# Nanobody design review: E_1r26

The nanobody covers a patch of E_1r26 made of two helical stretches, the strands beside them and their connecting loops. The patch mixes aromatic and aliphatic side chains with many charged ones, mostly glutamates.

Target sequence: MARPSNVKPSPHVIKSLEELREATASNRISVIVFTHPDSKRSKEIKEKLKKLAEEFPDVDIYLVDTSTNPEAREWYNITSVPTFVIEKGGEPLGEVKGPDIDKLRETLDELLARLEHHHHHH

Starting nanobody: QVQLQESGGGLVQAGGSLRLSCAASAAIFDDYNFGWYRQAPGKERAAAAAAPSGGTSYAADSVKGRFTISRDNAKNTVYLQMNSLKPEDTAVYYCAAFKYGPDFGYYWGQGTQVTVSS

Predicted structure:
Amino acid sequence: MARPSNVKPSPHVIKSLEELREATASNRISVIVFTHPDSKRSKEIKEKLKKLAEEFPDVDIYLVDTSTNPEAREWYNITSVPTFVIEKGGEPLGEVKGPDIDKLRETLDELLARLEHHHHHH
Amino acid sequence: QVQLQESGGGLVQAGGSLRLSCAASAAIFDDYNFGWYRQAPGKERAAAAAAPSGGTSYAADSVKGRFTISRDNAKNTVYLQMNSLKPEDTAVYYCAAFKYGPDFGYYWGQGTQVTVSS
Repeated sequence: MARPSNVKPSPHVIKSLEELREATASNRISVIVFTHPDSKRSKEIKEKLKKLAEEFPDVDIYLVDTSTNPEAREWYNITSVPTFVIEKGGEPLGEVKGPDIDKLRETLDELLARLEHHHHHH
Repeated sequence: QVQLQESGGGLVQAGGSLRLSCAASAAIFDDYNFGWYRQAPGKERAAAAAAPSGGTSYAADSVKGRFTISRDNAKNTVYLQMNSLKPEDTAVYYCAAFKYGPDFGYYWGQGTQVTVSS
């Protein structure tokens, strides 16, 4: 039925670790994208992530600039960018390193399928 | 190998307080972030509070101002102080330890029941 989400499927810019932890504590799947927003890769990734958000409307996407968010970089032990971390209810579900959006899509498909199977227990 | 054991759950009246404890092995206590998660009846498990090993602690909006997480490094123990409890806080509370990056991993405790009566 109608889901209780008030968030449109689009990348959201995060400005602090506190904001990030609040956002990813929801029951929705969160994809946290660690990158640098002033680079061409950051701009290109943002457009690809917008399309990904449309493909997965039940997933929230958050963009974190590691140069201005050192606490978030340290919390998530980010050593290279881009890196994608997937969480649900604050629980870590997976990690994808590198700019591979197709790998991220595959990972999301696998996690969504596993969560539906586990949730229904059939 | 990290072993986590929760304690301190129980029945409490609304408005009351309760402190949960999570005893962890010394093996990797300093290297892991710790958090408290809860699963209410018919709901999925969700984070309540977290205490990173070297960073700022966090609490979910639904419990902010009421729940406080802390660490006692001398006892390898993480606490969740729960004040102004509401029936909505009724859940099984889990302690979890997690580490991101190349050695990605996590451990979960068995859970402790908290029941808040009106």

Every structure and binding effect described here is a computed prediction, and none has been measured. Numbering is sequential along each chain and follows no antibody scheme.

At the start, the binder's CDR loops gather around target Trp75 and Pro92, while its framework meets target residues 88 to 91 and the helix carrying Glu18 and Glu22. All substitutions are in the binder. Each candidate is built on, and compared with, the best design so far, called the working design.

## 1. P52S

P52S, in CDR2, sends computed binding sharply up. Like the proline, Ser52 rests against target Trp75, but its hydroxyl adds a hydrogen bond to target Glu74. Binder Gly54 and Thr56 also bond to that glutamate, while the backbone bond from binder Ala47 to target Gly89 disappears. Removing proline's rigid ring may let the loop settle against this helix. The candidate becomes the working design.

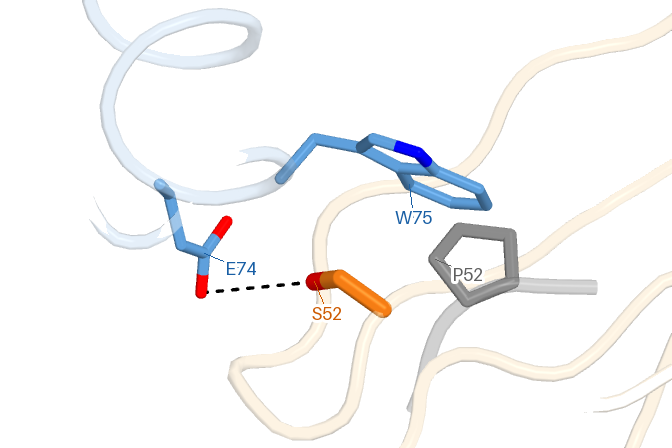
P52S beside target Glu74 and Trp75, with the old side chain gray, the new one orange and target residues blue. In every panel, a dashed line is a polar contact in that particular model; only those that persist from model to model count as bonds in the text.

## 2. Y58W

With Y58W, also in CDR2, the candidate is superior by the score. Tyr58 touches target Leu17, Glu18, Arg21 and Trp75, whereas Trp58 lies along Glu18, Arg21, Glu22 and Ala25. The broader ring plausibly covers more of this helix, whose long charged side chains offer nonpolar stems to lean on. Binder Ala47 regains its backbone bond, though the CDR2 bonds to target Glu74 fade. Trp58 is carried forward.

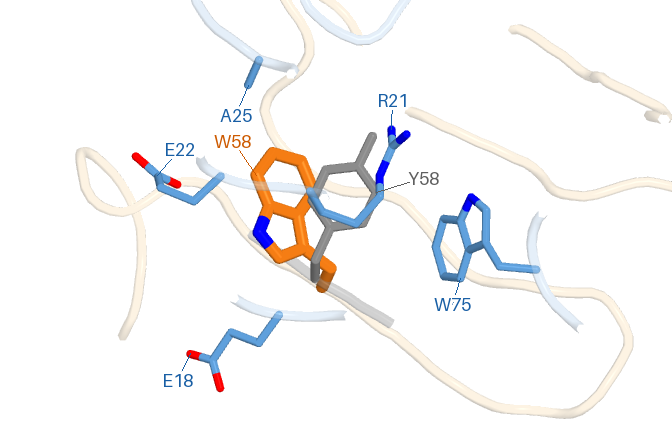
Y58W with target Glu18, Arg21, Glu22, Ala25 and Trp75, the old binder overlaid on the new pose.

## 3. F98D

F98D, in CDR3, is expected to give a weaker binder. Phe98 sits against target Pro92, while Asp98 forms a salt bridge with target Arg21 and a hydrogen bond to Trp75. The pose shifts, and binder Tyr37 loses target Gly90 and Glu91. The new charge may draw the binder out of a better arrangement. Phe98 stays.

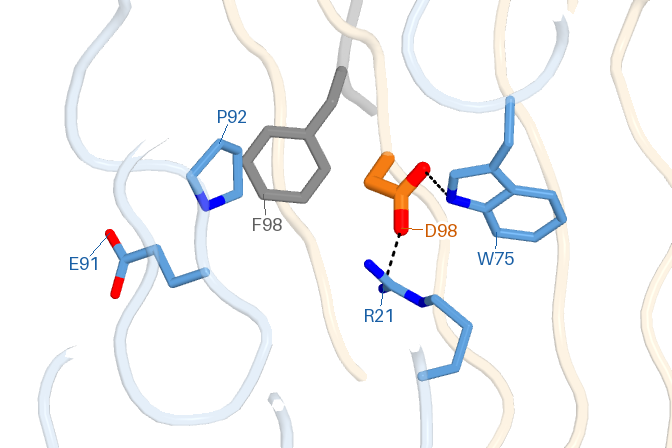
F98D with target Arg21, Trp75, Glu91 and Pro92.

## 4. Y100I

Computed binding falls steeply with Y100I in CDR3. Tyr100 nestles among target Trp75, Tyr76, Val85 and Pro92, and hydrogen-bonds to Glu87 and, through its backbone, to Asn77. With isoleucine, the complex cannot be placed reliably. A short, branched side chain probably cannot fill the space of a flat ring, and the substitution is dropped.

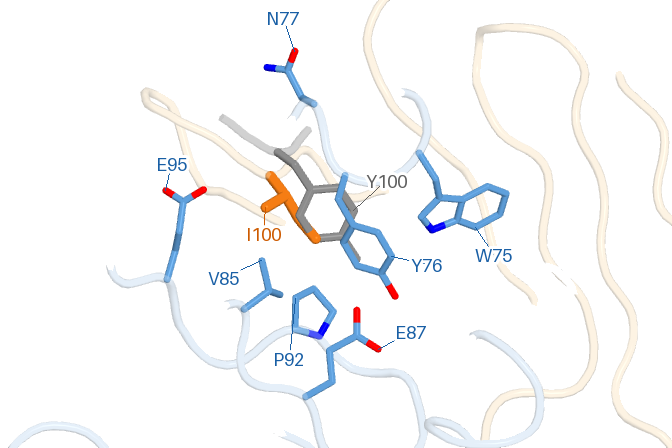
Y100I among target residues including Trp75, Tyr76, Val85, Glu87 and Pro92.

## 5. S52M

S52M makes the candidate far inferior by the score. Methionine touches target Trp75 as serine does, but binder Asn33 loses the hydrogen bond it makes to that residue's backbone in the working design. The contacts change too little to explain so large a drop. Ser52 is kept.

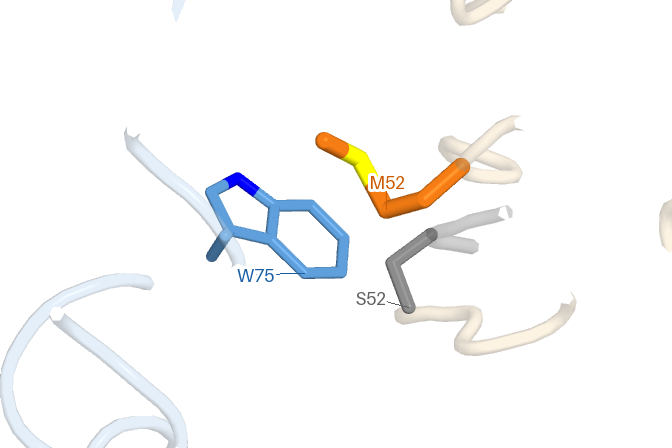
S52M next to target Trp75.

## 6. N33G, S52T, S57T and G105S

Combining N33G in CDR1, S52T and S57T in CDR2, and G105S in CDR3 brings computed binding down. Gly33 gives up the bond to the backbone of target Trp75. Thr52 still lies against that tryptophan, Thr57 only grazes it, and Ser105 finds no stable partner. Binder Phe98 also leaves target Pro92, which binder Tyr106 now touches. No single substitution can be blamed, and none is retained.

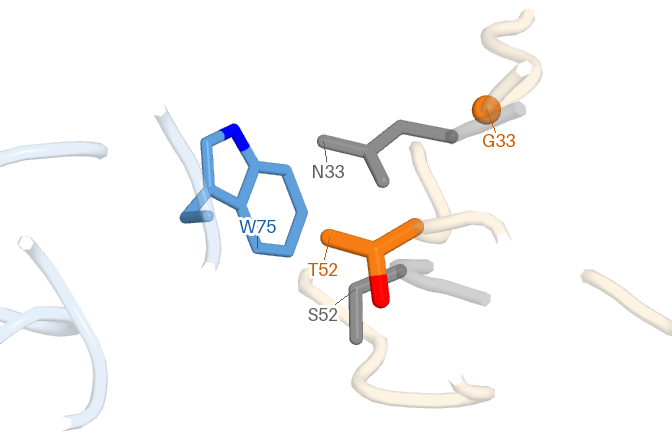
S52T and N33G around target Trp75.

## 7. N33R, F98L, Y100I and F104Y

The candidate with N33R in CDR1 and F98L, Y100I and F104Y in CDR3 is expected to be a much weaker binder. The substitutions replace one hydrogen-bond partner of target Trp75 and three rings that meet target Pro92, and no dependable model of the complex emerges. Y100I has that effect alone, so the result says little about the other three. The set is discarded.

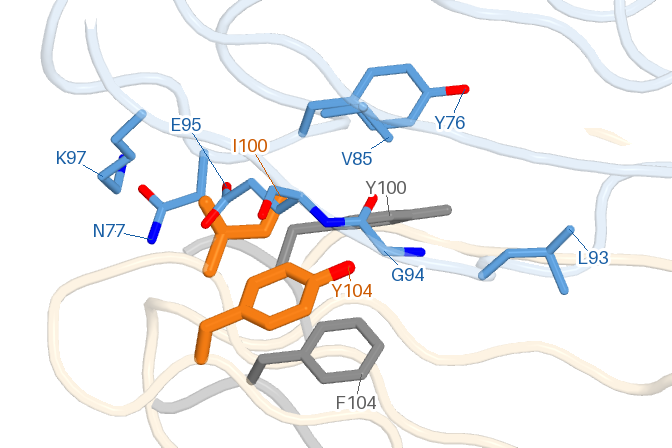
Y100I and F104Y with target residues including Tyr76, Val85, Leu93 and Gly94.

## 8. S52R

S52R leaves computed binding about level. Arginine keeps the contact with target Trp75, reaches along Glu74 and hydrogen-bonds to its backbone. Since this long side chain is tolerated, size alone cannot account for the methionine result. The added contacts bring no clear advantage, so serine remains.

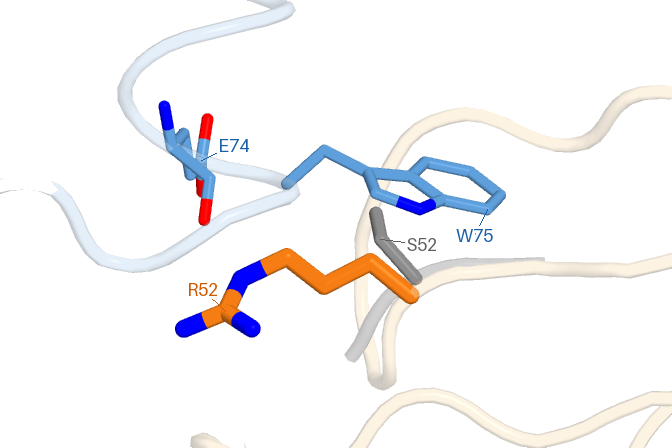
S52R alongside target Glu74 and Trp75.

## 9. S52G

By the score, S52G is roughly equal to the working design. Glycine only brushes target Trp75, so serine's packing there appears dispensable. This suggests that the gain from P52S owes more to removing proline than to adding a hydroxyl. The working design is unchanged.

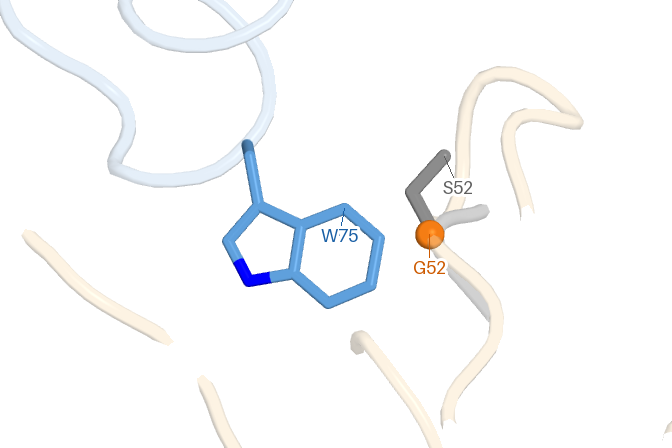
S52G near target Trp75.

## 10. A50S, Y100L, G101S and F104P

A50S in CDR2, together with Y100L, G101S and F104P in CDR3, sends computed binding far down. Ser50 preserves alanine's contact with target Trp75, and Ser101 gains hydrogen bonds to target Asn77, Glu95 and Lys97. However, Leu100 holds only Tyr76 and Val85 of the tyrosine's partners, and Pro104 loses the phenylalanine's contact with target Pro92. The new polar bonds apparently cannot make up for two missing rings, although the individual effects are unresolved. All four are set aside.

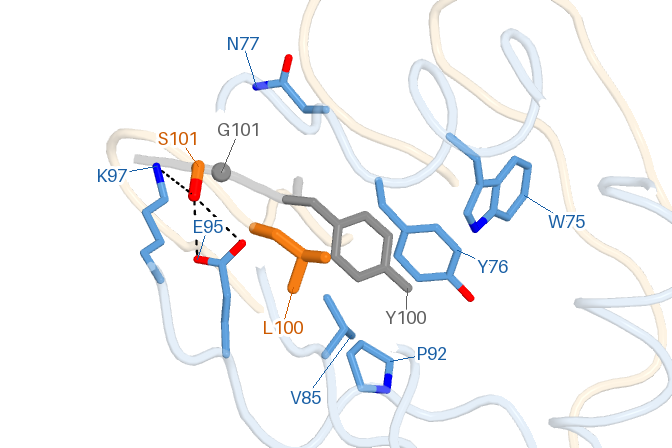
Y100L and G101S with target residues including Tyr76, Asn77, Val85, Glu95 and Lys97.

## 11. T56I

With T56I in CDR2, the candidate is expected to bind about as well as before. Threonine touches target Trp75, and the more hydrophobic isoleucine extends to Leu17 and Glu71 as well. The contacts do not reveal why this extra coverage earns nothing. Thr56 stays.

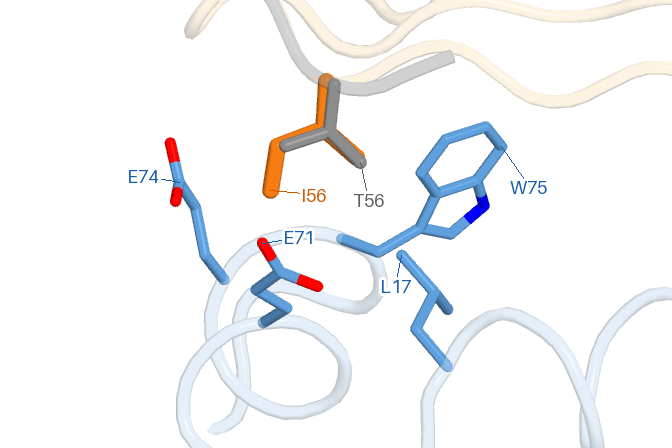
T56I with target Leu17, Glu71, Glu74 and Trp75.

## 12. S52P, Y100D, P102A and F104Y

S52P in CDR2, with Y100D, P102A and F104Y in CDR3, is markedly inferior by the score. The binder's position becomes too uncertain to assign contacts. The set reverses the favorable P52S and puts a negative charge where Tyr100 meets hydrophobic residues and target Glu87. Either could contribute, while the effects of changing the lightly engaged Pro102 and of hydroxylating Phe104 are unknown. Nothing is carried forward.

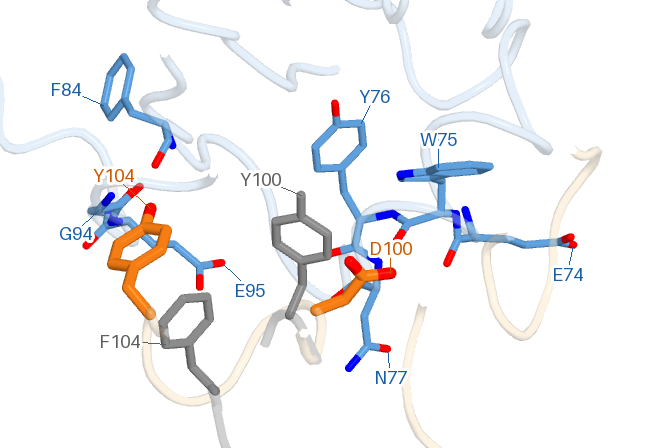
Y100D and F104Y near target residues including Trp75, Tyr76, Gly94 and Glu95, the variant overlaid on the earlier pose.

## 13. F98N

F98N produces no appreciable change in computed binding. Asparagine lies against target Pro92 just as phenylalanine does, so a ring seems unnecessary here. Because asparagine resembles aspartate in size, the comparison points to charge as the likely trouble with F98D. The working design retains Phe98.

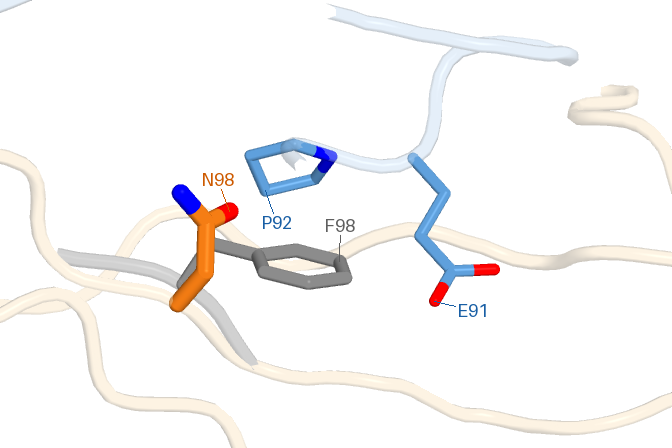
F98N beside target Glu91 and Pro92.

## 14. Y100S

Y100S is expected to make a far weaker binder. No trustworthy binding geometry is found. Serine has a hydroxyl, but is presumably too short to reach target Glu87 or fill the space between target Tyr76, Val85 and Pro92. It is not adopted.

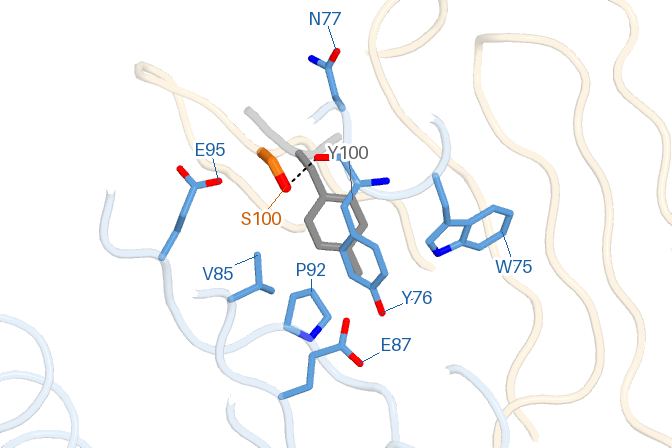
Y100S with target residues including Tyr76, Val85, Glu87 and Pro92.

## 15. Y100K

Computed binding goes down heavily with Y100K. Lysine could in principle pair with target Glu87, yet the prediction settles on no convincing arrangement. A flexible, charged chain seems a poor replacement for a ring among these mostly hydrophobic neighbors. Tyr100 remains.

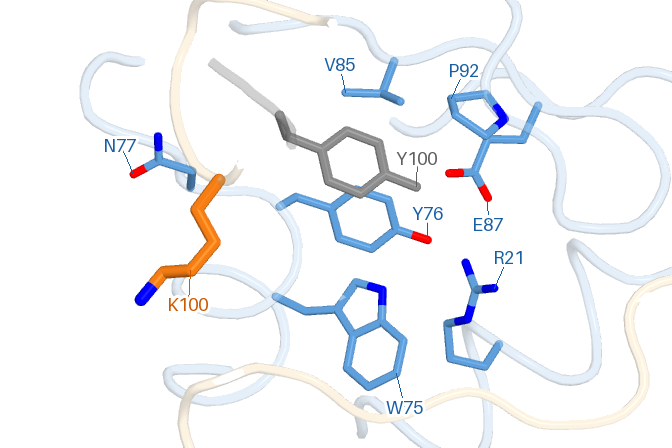
Y100K near target residues including Tyr76, Val85, Glu87 and Pro92, the variant overlaid on the earlier pose.

## 16. N33V, Y100F, G105S and Y106T

N33V in CDR1, joined by Y100F, G105S and Y106T in CDR3, is superior by the score. Val33 trades a hydrogen bond for packing on target Trp75. Phe100 keeps target Tyr76, Val85 and Pro92, but loses the Trp75 contact and both of the tyrosine's hydrogen bonds. Where their predecessors have no stable partner, Ser105 skims target Pro92 and Thr106 meets Glu91.

Elsewhere, binder Tyr37 moves its hydrogen bond from target Gly90 to Gly89, and binder Glu44 and Gly54 bond to target Asn27 and Glu74, respectively. The gain belongs to the whole set, though it suggests that the ring at position 100 matters more than the hydroxyl. All four enter the working design.

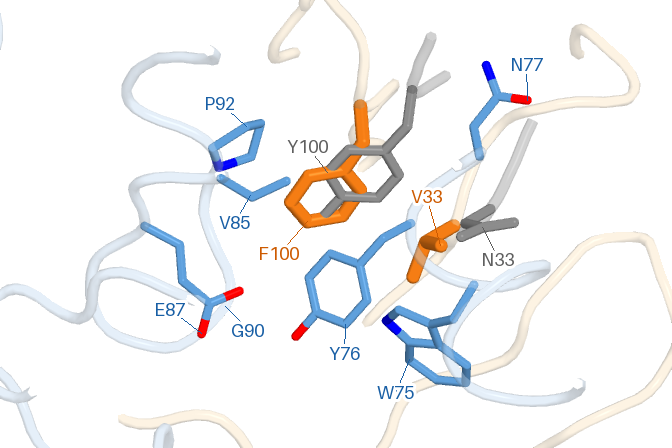
Y100F and N33V with target residues including Trp75, Tyr76, Val85 and Pro92.

## 17. D31S

D31S, in CDR1, leaves the candidate about even by the score. Asp31 has no lasting target contact, and serine only just reaches target Asn77. Binder Phe100 gains a backbone bond to that asparagine, while binder Trp108 loses its bond to target Glu91. The position appears peripheral, and Asp31 is kept.

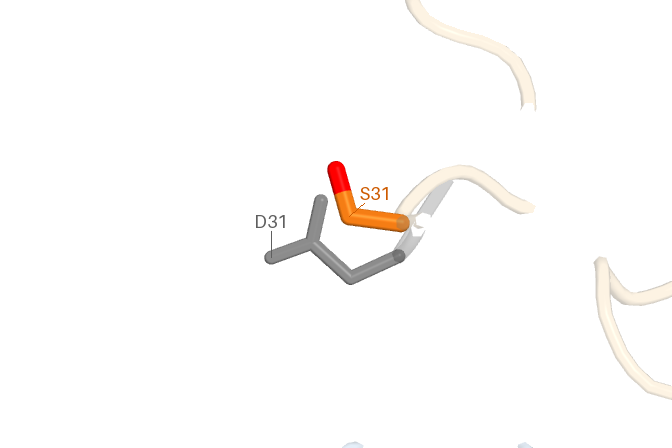
D31S, with no target residue close enough to be drawn.

## The resulting design

Candidate 16 is the best overall, carrying N33V, P52S, Y58W, Y100F, G105S and Y106T. It is expected to be a much stronger binder than the starting nanobody, and its interface is modelled with confidence.

Final nanobody: QVQLQESGGGLVQAGGSLRLSCAASAAIFDDYVFGWYRQAPGKERAAAAAASSGGTSWAADSVKGRFTISRDNAKNTVYLQMNSLKPEDTAVYYCAAFKFGPDFSTYWGQGTQVTVSS

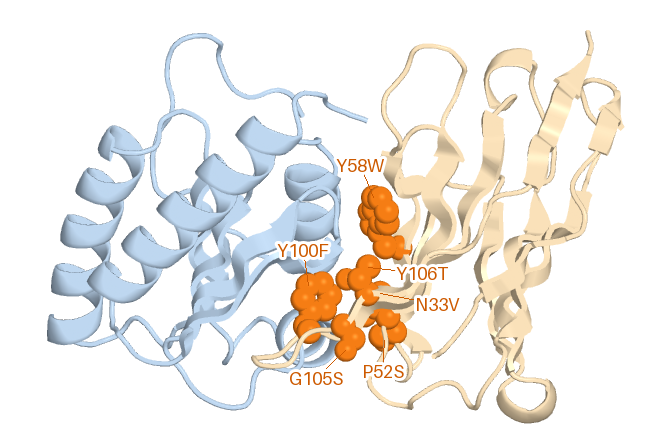
The whole final complex, with the target pale blue, the binder pale orange and side chains that differ from the start as orange spheres.

## What this target wants from a binder

Above all, the predictions favor an aromatic ring at binder position 100, set against target Tyr76, Val85 and Pro92. Tyrosine and phenylalanine both serve, and every candidate with another residue there fares much worse. Binder Phe98 and Phe104 cover the neighboring target stretch from Gly90 to Gly94, although position 98 also accepts neutral asparagine.

Around target Trp75, the favored design places compact side chains: binder Val33, Ala50, Ser52 and Thr56. Position 52 tolerates glycine or arginine, and position 56 isoleucine. At binder position 58, tryptophan is preferred to tyrosine along the target helix from Glu18 to Ala25. Polar contacts with target Glu18, Asn27, Glu74, Glu91 and Glu95 complete the interface, but none is tested in isolation.

The predictions argue against losing the ring at binder position 100, placing proline or methionine at 52, and introducing aspartate at 98. Extra hydrogen bonds or salt bridges do not reliably raise computed binding, particularly when they come at the cost of existing packing.